The starting design was an antibody Fv, a paired VH and VL, set against the penicillinase repressor from Eubacteriales.

Target: MLNTRELDILNILWNSGVPMTSSDIVNAGRGLSQSTVQAVLRKLLNANLVKVSGITHSGNVLSRQYEPEASSKNIILHQFLEDYRNFSNIISKEELLTSIVKLSEDSEKRKNEIKELKKVLANLEKGE

Starting design: VH: EVQLVESGGGLVQPGGSLRLSCAASGFIVSLNGMSWVRQAPGKGLEWVSVIIGFSLTHYADSVKGRFTISRHNSKNTLYLQMNSLRAEDTAVYYCARVKRSKFVWGQGTTVTVSS VL: DIVMTQSPSFLSASVGDRVTITCRASQGIGDYLAWYQQKPGKAPKLLIYAADKLASGVPSRFSGSGSGTEFTLTISSLQPEDFATYYCQQFYSPSNLTFGQGTKLEIK

Modelled complex:
Amino acid sequence: MLNTRELDILNILWNSGVPMTSSDIVNAGRGLSQSTVQAVLRKLLNANLVKVSGITHSGNVLSRQYEPEASSKNIILHQFLEDYRNFSNIISKEELLTSIVKLSEDSEKRKNEIKELKKVLANLEKGE
Amino acid sequence: EVQLVESGGGLVQPGGSLRLSCAASGFIVSLNGMSWVRQAPGKGLEWVSVIIGFSLTHYADSVKGRFTISRHNSKNTLYLQMNSLRAEDTAVYYCARVKRSKFVWGQGTTVTVSS
Amino acid sequence: DIVMTQSPSFLSASVGDRVTITCRASQGIGDYLAWYQQKPGKAPKLLIYAADKLASGVPSRFSGSGSGTEFTLTISSLQPEDFATYYCQQFYSPSNLTFGQGTKLEIK
């Protein structure tokens, strides 16, 4: 299970669109210390949720650059699904789907999301 | 769909100031790397600035100290504050979202610095 | 800053020709490279990202290759609408997201 700081750093990496050093992550984050970022990156690296993508200059020193592993999306999704499974007798799949779609405040975006979800459901019905 | 619409360009005298805006729809500006790029008449593309996350900003040497990239989260809008403008800052200015080692571009707004 | 150098700066070719444009980085940048097409008066259009991945809606005659310091954009059979200027851009570090100087492609 990923804690809040691990999720925060993964989110920074996924949203940045570029490889980042630990100093870059500190500056992109809110309230993150260098020591916290380095400790979290070490843990995420050992768990194969991030990788070293290269080396660049950070000031006068060479520093590792990090990017997220694609598997980190799967771990985040799995963690969410385990939480949902524990509450599935209270929250139906229909209620969850409705709430997710309603997160989009833009009506045109919502219509497109519904259209794509219909395609997904149709494909699943074919017995994948 | 993703849209980026730049505005705020115009004619300005050397030494003047101008603020460009980039209104975004289809994604959340604060959750993305955002960039400005410019192109002087008849010239190539020149990267200007990037903002990532809360406070990570970088600038091209040609604009450092004079330009400031920022955003307004509730308006979902990216800004470029341009101070101490020079004739060589004359260009079309594009905003872009940084996504998986690529830009998604706006349409541009024109800045002309002339007396 | 990572300097991106394109060659040639100018290219003239006939419809149906195979065209290759090269982009060289001043240091290794992995596969953190994109290619763009720009027509006069228009915003740049993404062709290739991550060095070799074709962007959505881009014709299959466009392809990219390379890694590290040397990258190529190939148009396998040149079409009249491919008259444009082409740019590479590196995304190796957020401190500079620099472009090549461009390659102007004219159709004979």
């Amino acid at each position: 299970m990923l804690n809040t700081r691990e999720l925060d750093i993964l989110n920074i990496l996924w949203n940045s669109g570029v490889p980042m050093t630990s100093s870059d992550i500190v500056n992109a984050g809110r309230g993150l210390s260098q020591s916290t970022v380095q400790a979290v990156l070490r843990k995420l690296l050992n768990a194969n949720l991030v990788k070293v993508s290269g080396i660049t200059h950070s000031g006068n020193v060479l520093s590792r650059q990090y990017e997220p592993e694609a598997s980190s999306k799967n771990i985040i999704l799995h963690q969410f699904l385990e939480d949902y499974r524990n509450f599935s007798n209270i929250i139906s799949k229909e209620e969850l789907l409705t709430s997710i779609v309603k997160l989009s405040e833009d009506s045109e975006k919502r219509k497109n999301e519904i259209k794509e979800l219909k395609k997904v459901l149709a494909n699943l019905e074919k017995g994948e | 769909e993703v849209q980026l619409v730049e505005s705020g360009g115009g004619l300005v005298q050397p030494g003047g100031s101008l603020r460009l805006s980039c209104a975004a729809s289809g994604f959340i500006v604060s959750l993305n790397g955002m960039s400005w790029v410019r192109q002087a008449p008849g010239k190539g593309l020149e990267w200007v600035s990037v903002i990532i996350g809360f406070s990570l900003t970088h600038y091209a040497d040609s604009v450092k100290g004079r330009f400031t990239i920022s955003r307004h989260n509730s308006k979902n809008t990216l800004y470029l504050q341009m101070n101490s403008l020079r004739a060589e800052d004359t260009a079309v200015y594009y905003c872009a979202r940084v996504k998986r080692s690529k830009f998604v571009w706006g349409q541009g707004t024109t800045v002309t610095v002339s007396s | 800053d990572i300097v991106m150098t394109q060659s040639p700066s100018f290219l003239s070719a006939s419809v149906g020709d195979r065209v290759t444009i090269t982009c060289r980085a001043s240091q290794g940048i992995g596969d953190y490279l994109a290619w763009y097409q720009q027509k006069p008066g228009k915003a740049p259009k993404l062709l290739i990202y991550a060095a070799d991945k074709l962007a959505s809606g881009v014709p299959s005659r466009f392809s990219g290759s390379g890694s590290g310091t040397e990258f190529t954009l190939t148009i396998s059979s040149l079409q009249p609408e491919d008259f444009a200027t082409y740019y590479c851009q590196q995304f190796y570090s957020p401190s500079n997201l620099t472009f090549g100087q461009g390659t102007k492609l004219e159709i004979k």

Numbering runs sequentially along each chain, not by an antibody scheme. Binder residues are marked VH or VL, and unmarked residues are the target's. All structures and effects here came from computational prediction, and none was confirmed by experiment.

The Fv straddled the target loop running from Gly17 to Met20. VH Gly33 and VH Ser101 made backbone hydrogen bonds with Asn15 and Gly17. CDR-H2 followed a helix into the next loop, with VH Phe54 against Arg30 and VH Leu56 on Asp24, Asn27 and Ala28. VL Pro94 rested on Val18, while VL Tyr32 and VL Tyr92 reached the target's strands, bonding to Glu67, Ile55 and Gln65. This was the first baseline, and each mutant was built on the baseline of the moment.

Where VH glycine 53 was changed to serine, predicted affinity slipped. The glycine had only grazed Ala28, and the mutant could not be placed confidently on the target. Perhaps this part of CDR-H2 had no room for a side chain, or needed a backbone shape that glycine adopts most easily.

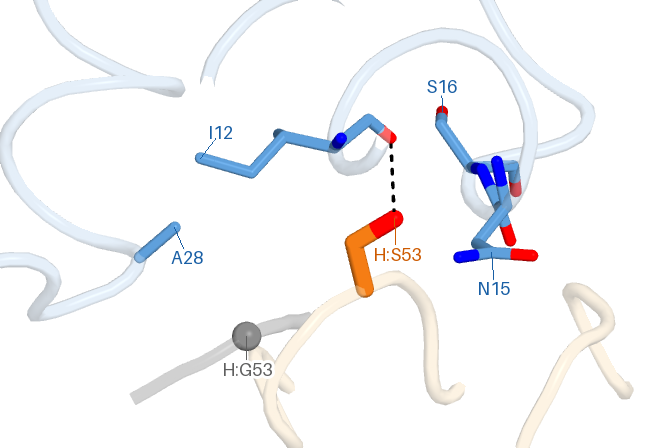
VH glycine 53 to serine near Asn15, Ser16 and Ala28, with the old residue gray, the new orange and the target blue. Only one of the repeated predictions is pictured each time, with dashes for its possible hydrogen bonds; the text counts only contacts that most of the models share.

A mutant combined VH glycine 33 to isoleucine, VH leucine 56 to phenylalanine and VH arginine 100 to lysine; its predicted affinity decreased relative to the baseline. No reliable binding arrangement emerged. Added bulk could have disturbed the backbone bonds of VH Gly33 to Asn15 or VH Leu56 to Asn27, whereas VH Arg100 had merely brushed Gly17. The three effects could not be separated.

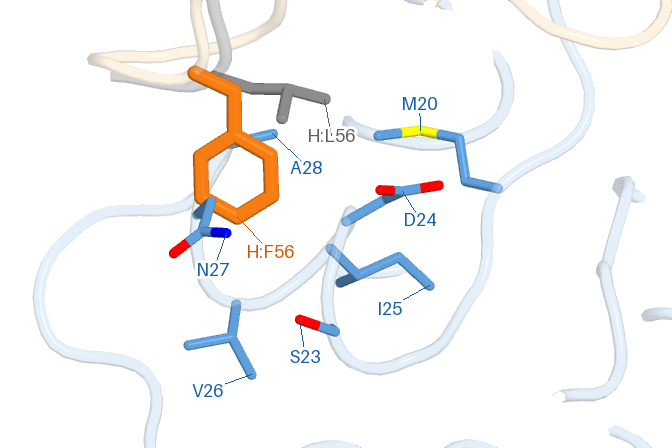
VH leucine 56 to phenylalanine, laid onto the baseline pose beside Asp24, Asn27 and Ala28.

Our model suggested that VH glycine 53 to arginine with VL leucine 97 to phenylalanine hindered recognition of the target. The original residues lay at the fringes of Ala28 and Val18 respectively, and the mutant's placement was uncertain. The result fitted a need for glycine at VH 53, although the VL mutation may have contributed.

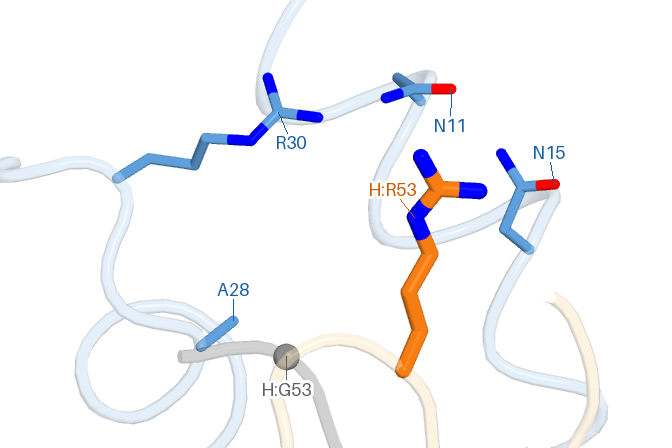
VH glycine 53 to arginine near Asn11, Asn15, Ala28 and Arg30.

Introduced into the binder, VL tyrosine 32 to threonine left predicted affinity roughly conserved. Threonine still packed on Pro19 but gave up the tyrosine's contact with Ser53 and its hydrogen bond to Glu67, while VL Pro94 gained packing on Asp24. Either the lost contacts mattered little or the gain offset them. The baseline kept its tyrosine.

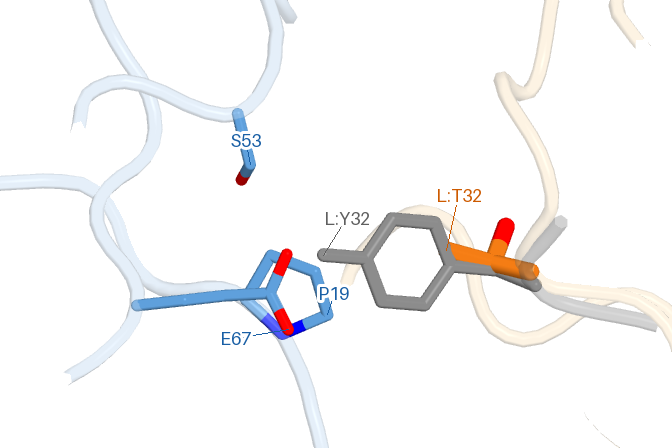
VL tyrosine 32 to threonine beside Pro19, Ser53 and Glu67.

Where VL leucine 97 became isoleucine, computed affinity fell. No dependable pose was found, and the leucine's faint contact with Val18 did not explain why. Isoleucine branches closer to the backbone, so it may have altered the shape of CDR-L3.

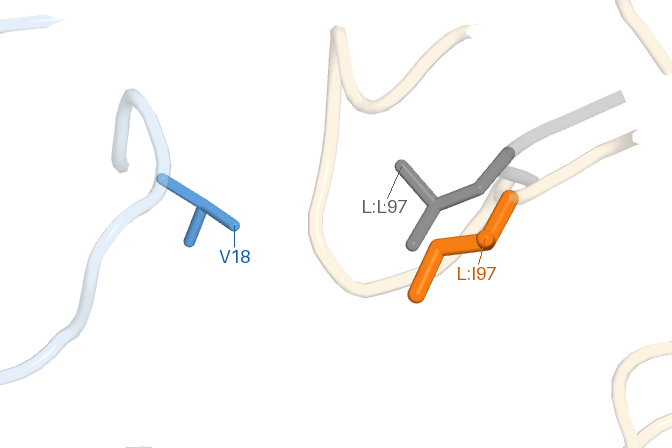
VL leucine 97 to isoleucine near Val18.

The next mutant paired VH phenylalanine 54 to tyrosine with VL serine 93 to threonine; predicted affinity increased, and it became the baseline. VH Tyr54 kept the backbone bond to Ala28 and the packing on Arg30, and VL Thr93 skimmed Thr56 and Gln65 just as serine had. These unchanged contacts did not account for the gain or assign it to either mutation.

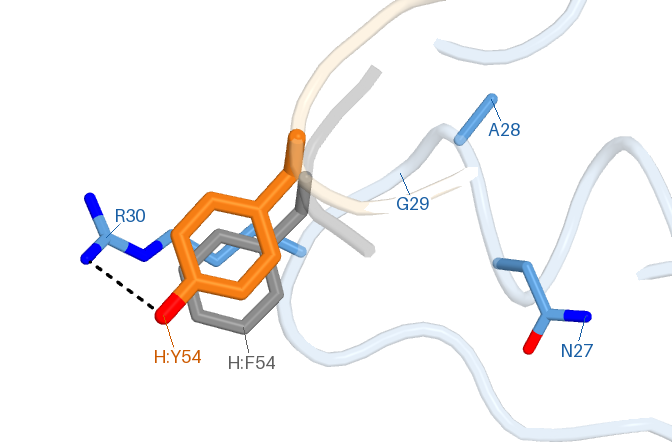
VH phenylalanine 54 to tyrosine beside Ala28, Gly29 and Arg30.

The model suggested that VH glycine 26 to tyrosine, VH tyrosine 54 to leucine and VL proline 94 to tyrosine together severely hindered recognition. The complex could no longer be modelled with confidence. VH Gly26 had been peripheral, near Asp106 and Lys109, so likelier causes were losing the aromatic ring on Arg30 or the rigid proline on Val18.

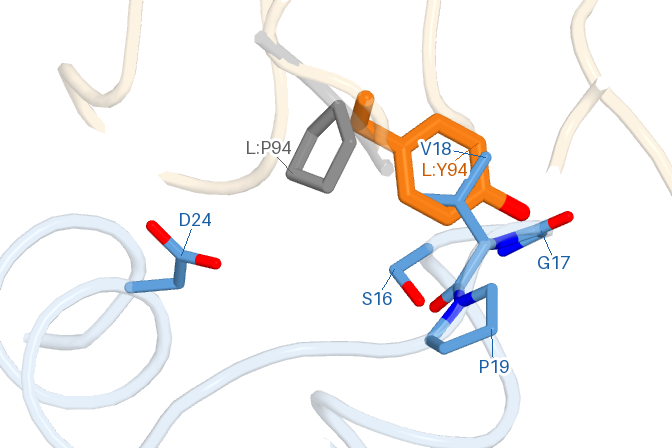
VL proline 94 to tyrosine, laid onto the baseline pose near Val18, Pro19 and Asp24.

Introduced together, VH phenylalanine 27 to histidine, VH leucine 56 to phenylalanine and VL proline 94 to asparagine gave a badly compromised predicted affinity. Again there was no trustworthy pose. VH Phe27 had scarcely reached Lys109, but the other mutations replaced nonpolar side chains seated on the Asp24 to Ala28 helix and on Val18. Both had now featured in two weaker mutants, though never alone.

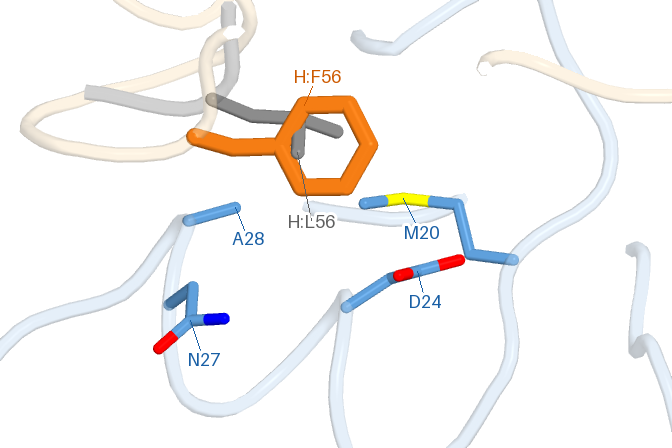
VH leucine 56 to phenylalanine near Met20, Asp24, Asn27 and Ala28.

Where VH leucine 31 to threonine, VH tyrosine 54 to phenylalanine and VL tyrosine 92 to leucine were combined, predicted affinity dropped. VH Leu31 had lightly touched Asn15, and VL Tyr92 had bonded to Gln65 and the Ile55 backbone. The return to VH Phe54 also undid part of the earlier improved mutant. With no settled pose to inspect, the cause stayed open.

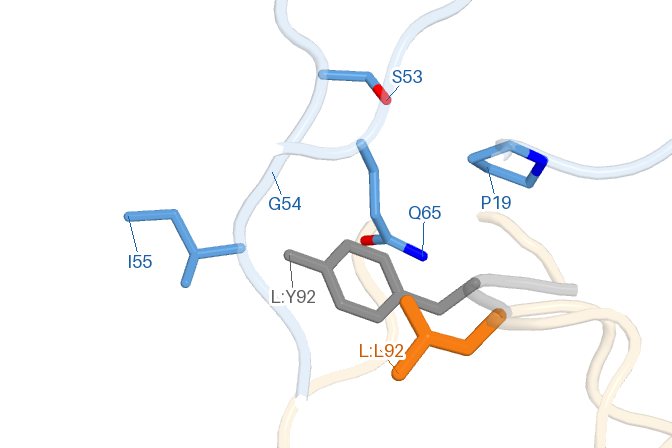
VL tyrosine 92 to leucine beside Gly54, Ile55 and Gln65.

Another mutant carried only VH asparagine 32 to lysine; predicted affinity rose, making it the new baseline. Asparagine had hardly reached Asn15, whereas lysine packed against it and formed a hydrogen bond, probably helped by its longer chain. Nearby, VH Leu31 settled on Asn15, VH Ile52 on Met20 and VH Tyr54 on Gly29, although VH Ser55 lost its backbone-to-backbone bond with Asn27. A single mutation thus appeared to reseat the neighboring residues as well.

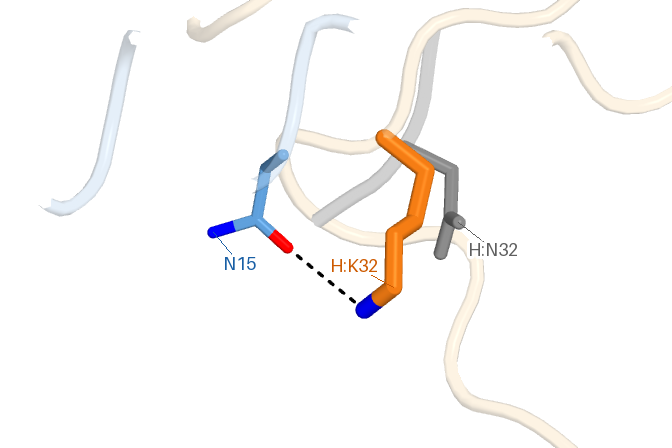
VH asparagine 32 to lysine beside Asn15.

Our model suggested that VL tyrosine 32 to histidine, VL phenylalanine 91 to glycine and VL tyrosine 92 to phenylalanine jointly enhanced recognition, and all three were carried forward. VL His32 kept the Pro19 packing and the Glu67 bond but left Ser53. VL Gly91 gave up packing on Val18. VL Phe92 lost the tyrosine's side-chain hydrogen bonds, kept its backbone bond to Gln65, and lay across Gly54, Ile55 and Gln65. A nonpolar ring may suit that strand surface, although no mutation was isolated.

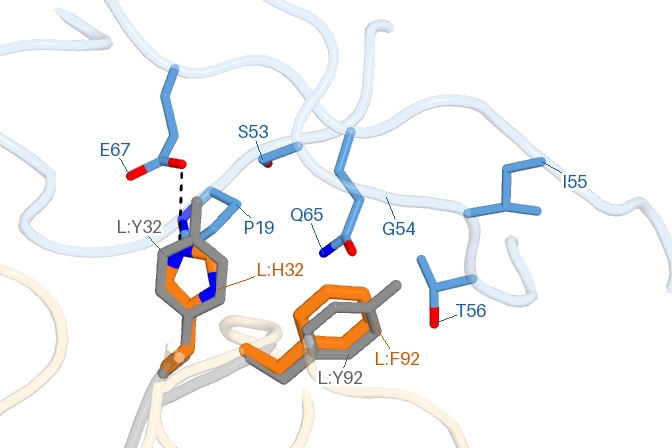
VL tyrosine 92 to phenylalanine and VL tyrosine 32 to histidine near Pro19, Gly54, Ile55, Gln65 and Glu67.

Introduced as a pair, VL glycine 91 to leucine and VL phenylalanine 92 to leucine left expected affinity about the same, and the baseline stood. VL Leu91 made only glancing contacts, while VL Leu92 traded Gly54 and Ile55 for Pro19 and held on to Gln65. VH Arg100 gained a salt bridge to Glu67 but approached the like-charged Lys51, and VH Ser101 lost its bond to Gly17. Gains and losses may have cancelled, and a ring at VL 92 seemed dispensable here.

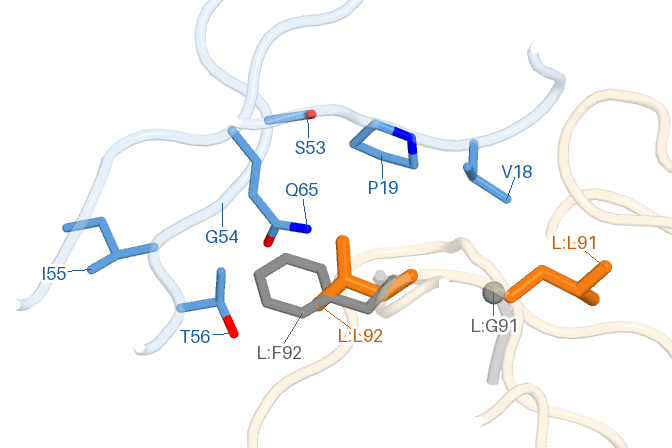
VL phenylalanine 92 to leucine and VL glycine 91 to leucine near Val18, Pro19, Ile55 and Gln65.

Where VH leucine 31 to isoleucine, VH tyrosine 54 to leucine and VH serine 55 to phenylalanine were made together, predicted affinity fell sharply. VH Ile31 still packed on Asn15. VH Leu54 kept the Ala28 bond and Arg30 packing, but lost the Gly29 contact and a hydrogen bond that the tyrosine by then made to Arg30. VH Phe55, lacking a hydroxyl, lost serine's bond to the Asn27 backbone and packed little in return. The contacts pointed toward CDR-H2 as the source of the loss.

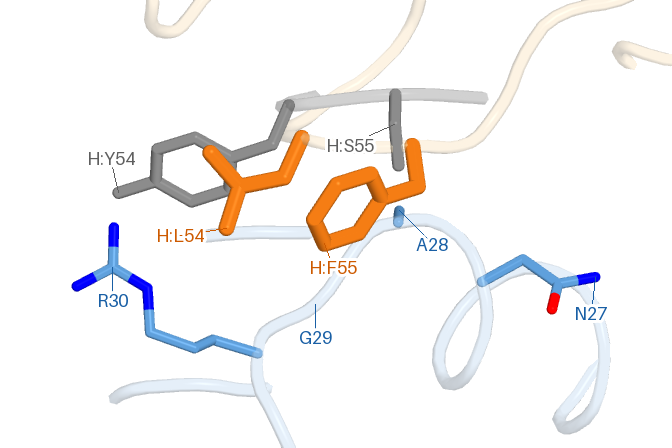
VH tyrosine 54 to leucine and VH serine 55 to phenylalanine beside Asn27, Ala28, Gly29 and Arg30.

One mutant joined VH valine 29 to isoleucine, VH histidine 58 to tyrosine and VL glycine 30 to serine; predicted affinity increased, and it replaced the baseline. Histidine had only skirted Asp24, but the longer tyrosine packed on it and formed a hydrogen bond, as suits a hydroxyl facing a carboxylate. VH Ile29 made no stable target contact and VL Ser30 just grazed Ser53, leaving the tyrosine as the likeliest, though unproven, contributor.

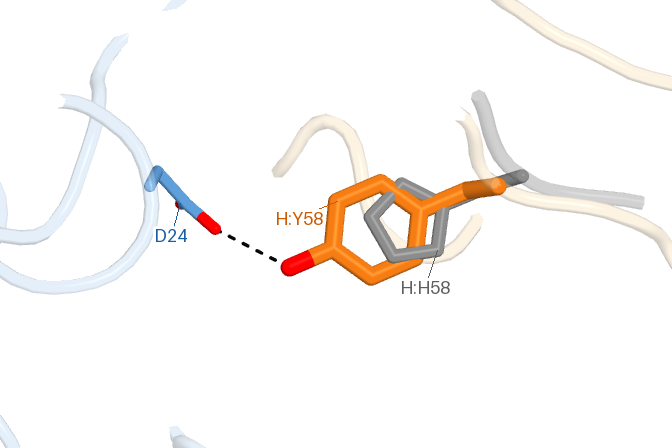
VH histidine 58 to tyrosine beside Asp24.

The model suggested that VH tyrosine 54 to methionine with VH leucine 56 to aspartate greatly hindered recognition. No convincing pose remained. Methionine removed the ring and hydroxyl that had engaged Gly29 and Arg30. Aspartate put a negative charge where leucine had packed on Asp24, Asn27 and Ala28, plausibly repelling Asp24.

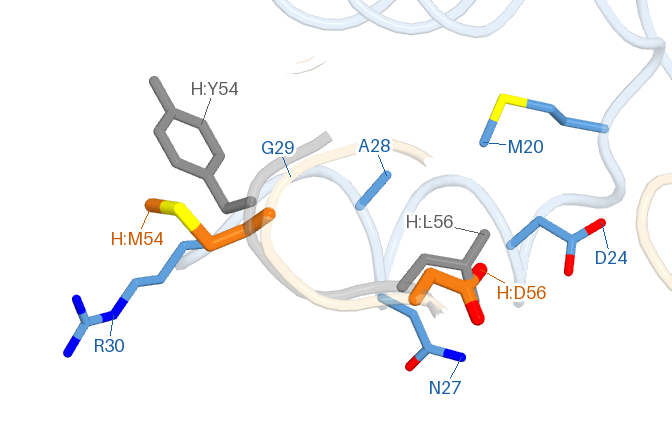
VH leucine 56 to aspartate and VH tyrosine 54 to methionine near Asp24, Asn27, Ala28 and Arg30.

Introduced together, VL aspartate 52 to serine, VL lysine 53 to serine and VL asparagine 96 to serine gave an essentially conserved predicted affinity. None of these positions held a lasting target contact before or after, which probably explained the tolerance. The mutations were not kept.

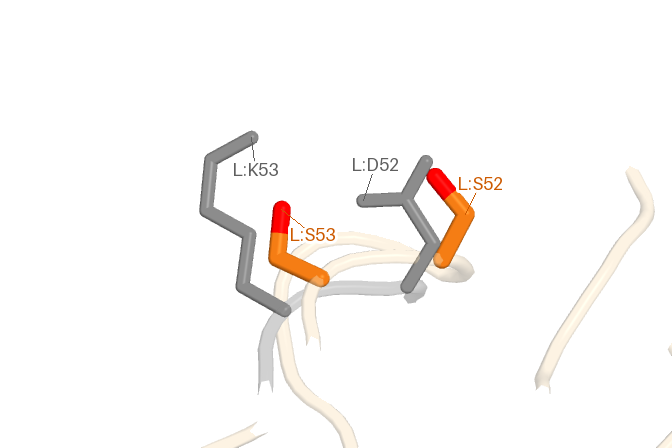
VL aspartate 52 to serine and VL lysine 53 to serine, with no target residue close enough to draw.

Where VH glycine 26 became leucine, computed affinity was roughly preserved. Glycine had brushed Lys109, and leucine added only fleeting contacts with Asp106, Glu108 and Asn112, while VH Lys32 lost its hydrogen bond to Asn15. This polar edge seemed to offer leucine little, and the baseline was retained.

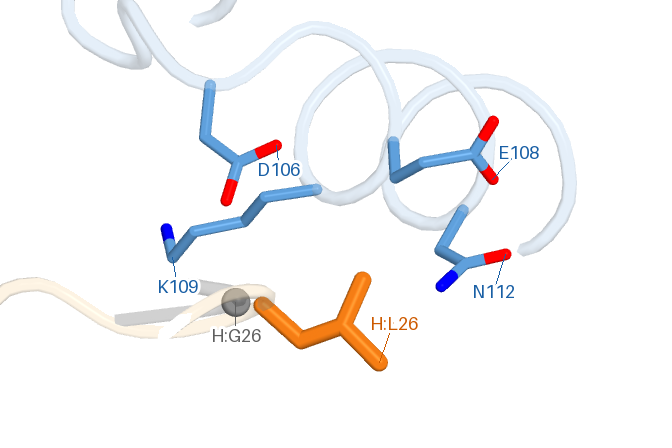
VH glycine 26 to leucine near Asp106, Glu108, Lys109 and Asn112.

The best design overall therefore carried VH Ile29, VH Lys32, VH Tyr54 and VH Tyr58, with VL Ser30, VL His32, VL Gly91, VL Phe92 and VL Thr93. It was predicted to bind far better than the start, with moderate confidence in the modelled interface.

Final design: VH: EVQLVESGGGLVQPGGSLRLSCAASGFIISLKGMSWVRQAPGKGLEWVSVIIGYSLTYYADSVKGRFTISRHNSKNTLYLQMNSLRAEDTAVYYCARVKRSKFVWGQGTTVTVSS VL: DIVMTQSPSFLSASVGDRVTITCRASQGISDHLAWYQQKPGKAPKLLIYAADKLASGVPSRFSGSGSGTEFTLTISSLQPEDFATYYCQQGFTPSNLTFGQGTKLEIK

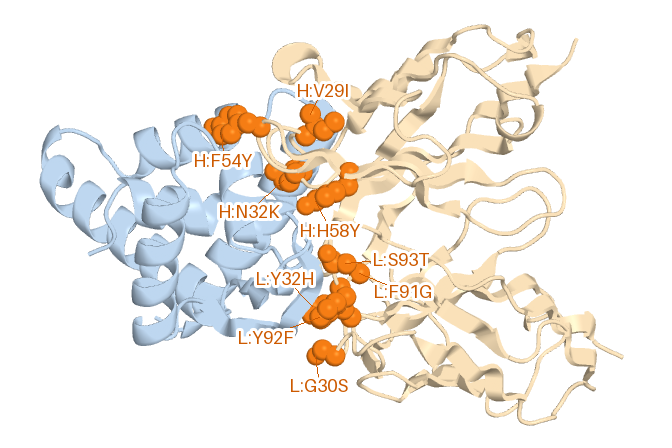
The whole final complex, with the target pale blue, the binder pale orange and the side chains that differ from the start as orange spheres.

The predictions favored a binder anchored by backbone hydrogen bonds to Asn15, Gly17, Asn27, Ala28 and Gln65, with side chains fitted around them. Lysine at VH 32, reaching Asn15, was the only gain traced to one mutation. On evidence from combined mutations, CDR-H2 was best served by tyrosine at VH 54 against Arg30, a small hydrogen-bonding serine at VH 55, leucine at VH 56 on the helix, and tyrosine at VH 58 for Asp24. The VL side favored proline at VL 94 on Val18 and a nonpolar side chain at VL 92 against Gln65, while VL 32 tolerated several residues that packed on Pro19.

The predictions argued against replacing VH Gly53 or VL Leu97, slight as their contacts were. Less directly, they disfavored bulk at VH 33 or VH 55, a nonaromatic residue at VH 54, and a ring or negative charge at VH 56. The mutations tried in CDR-L2, and leucine reaching toward Lys109, brought no predicted benefit.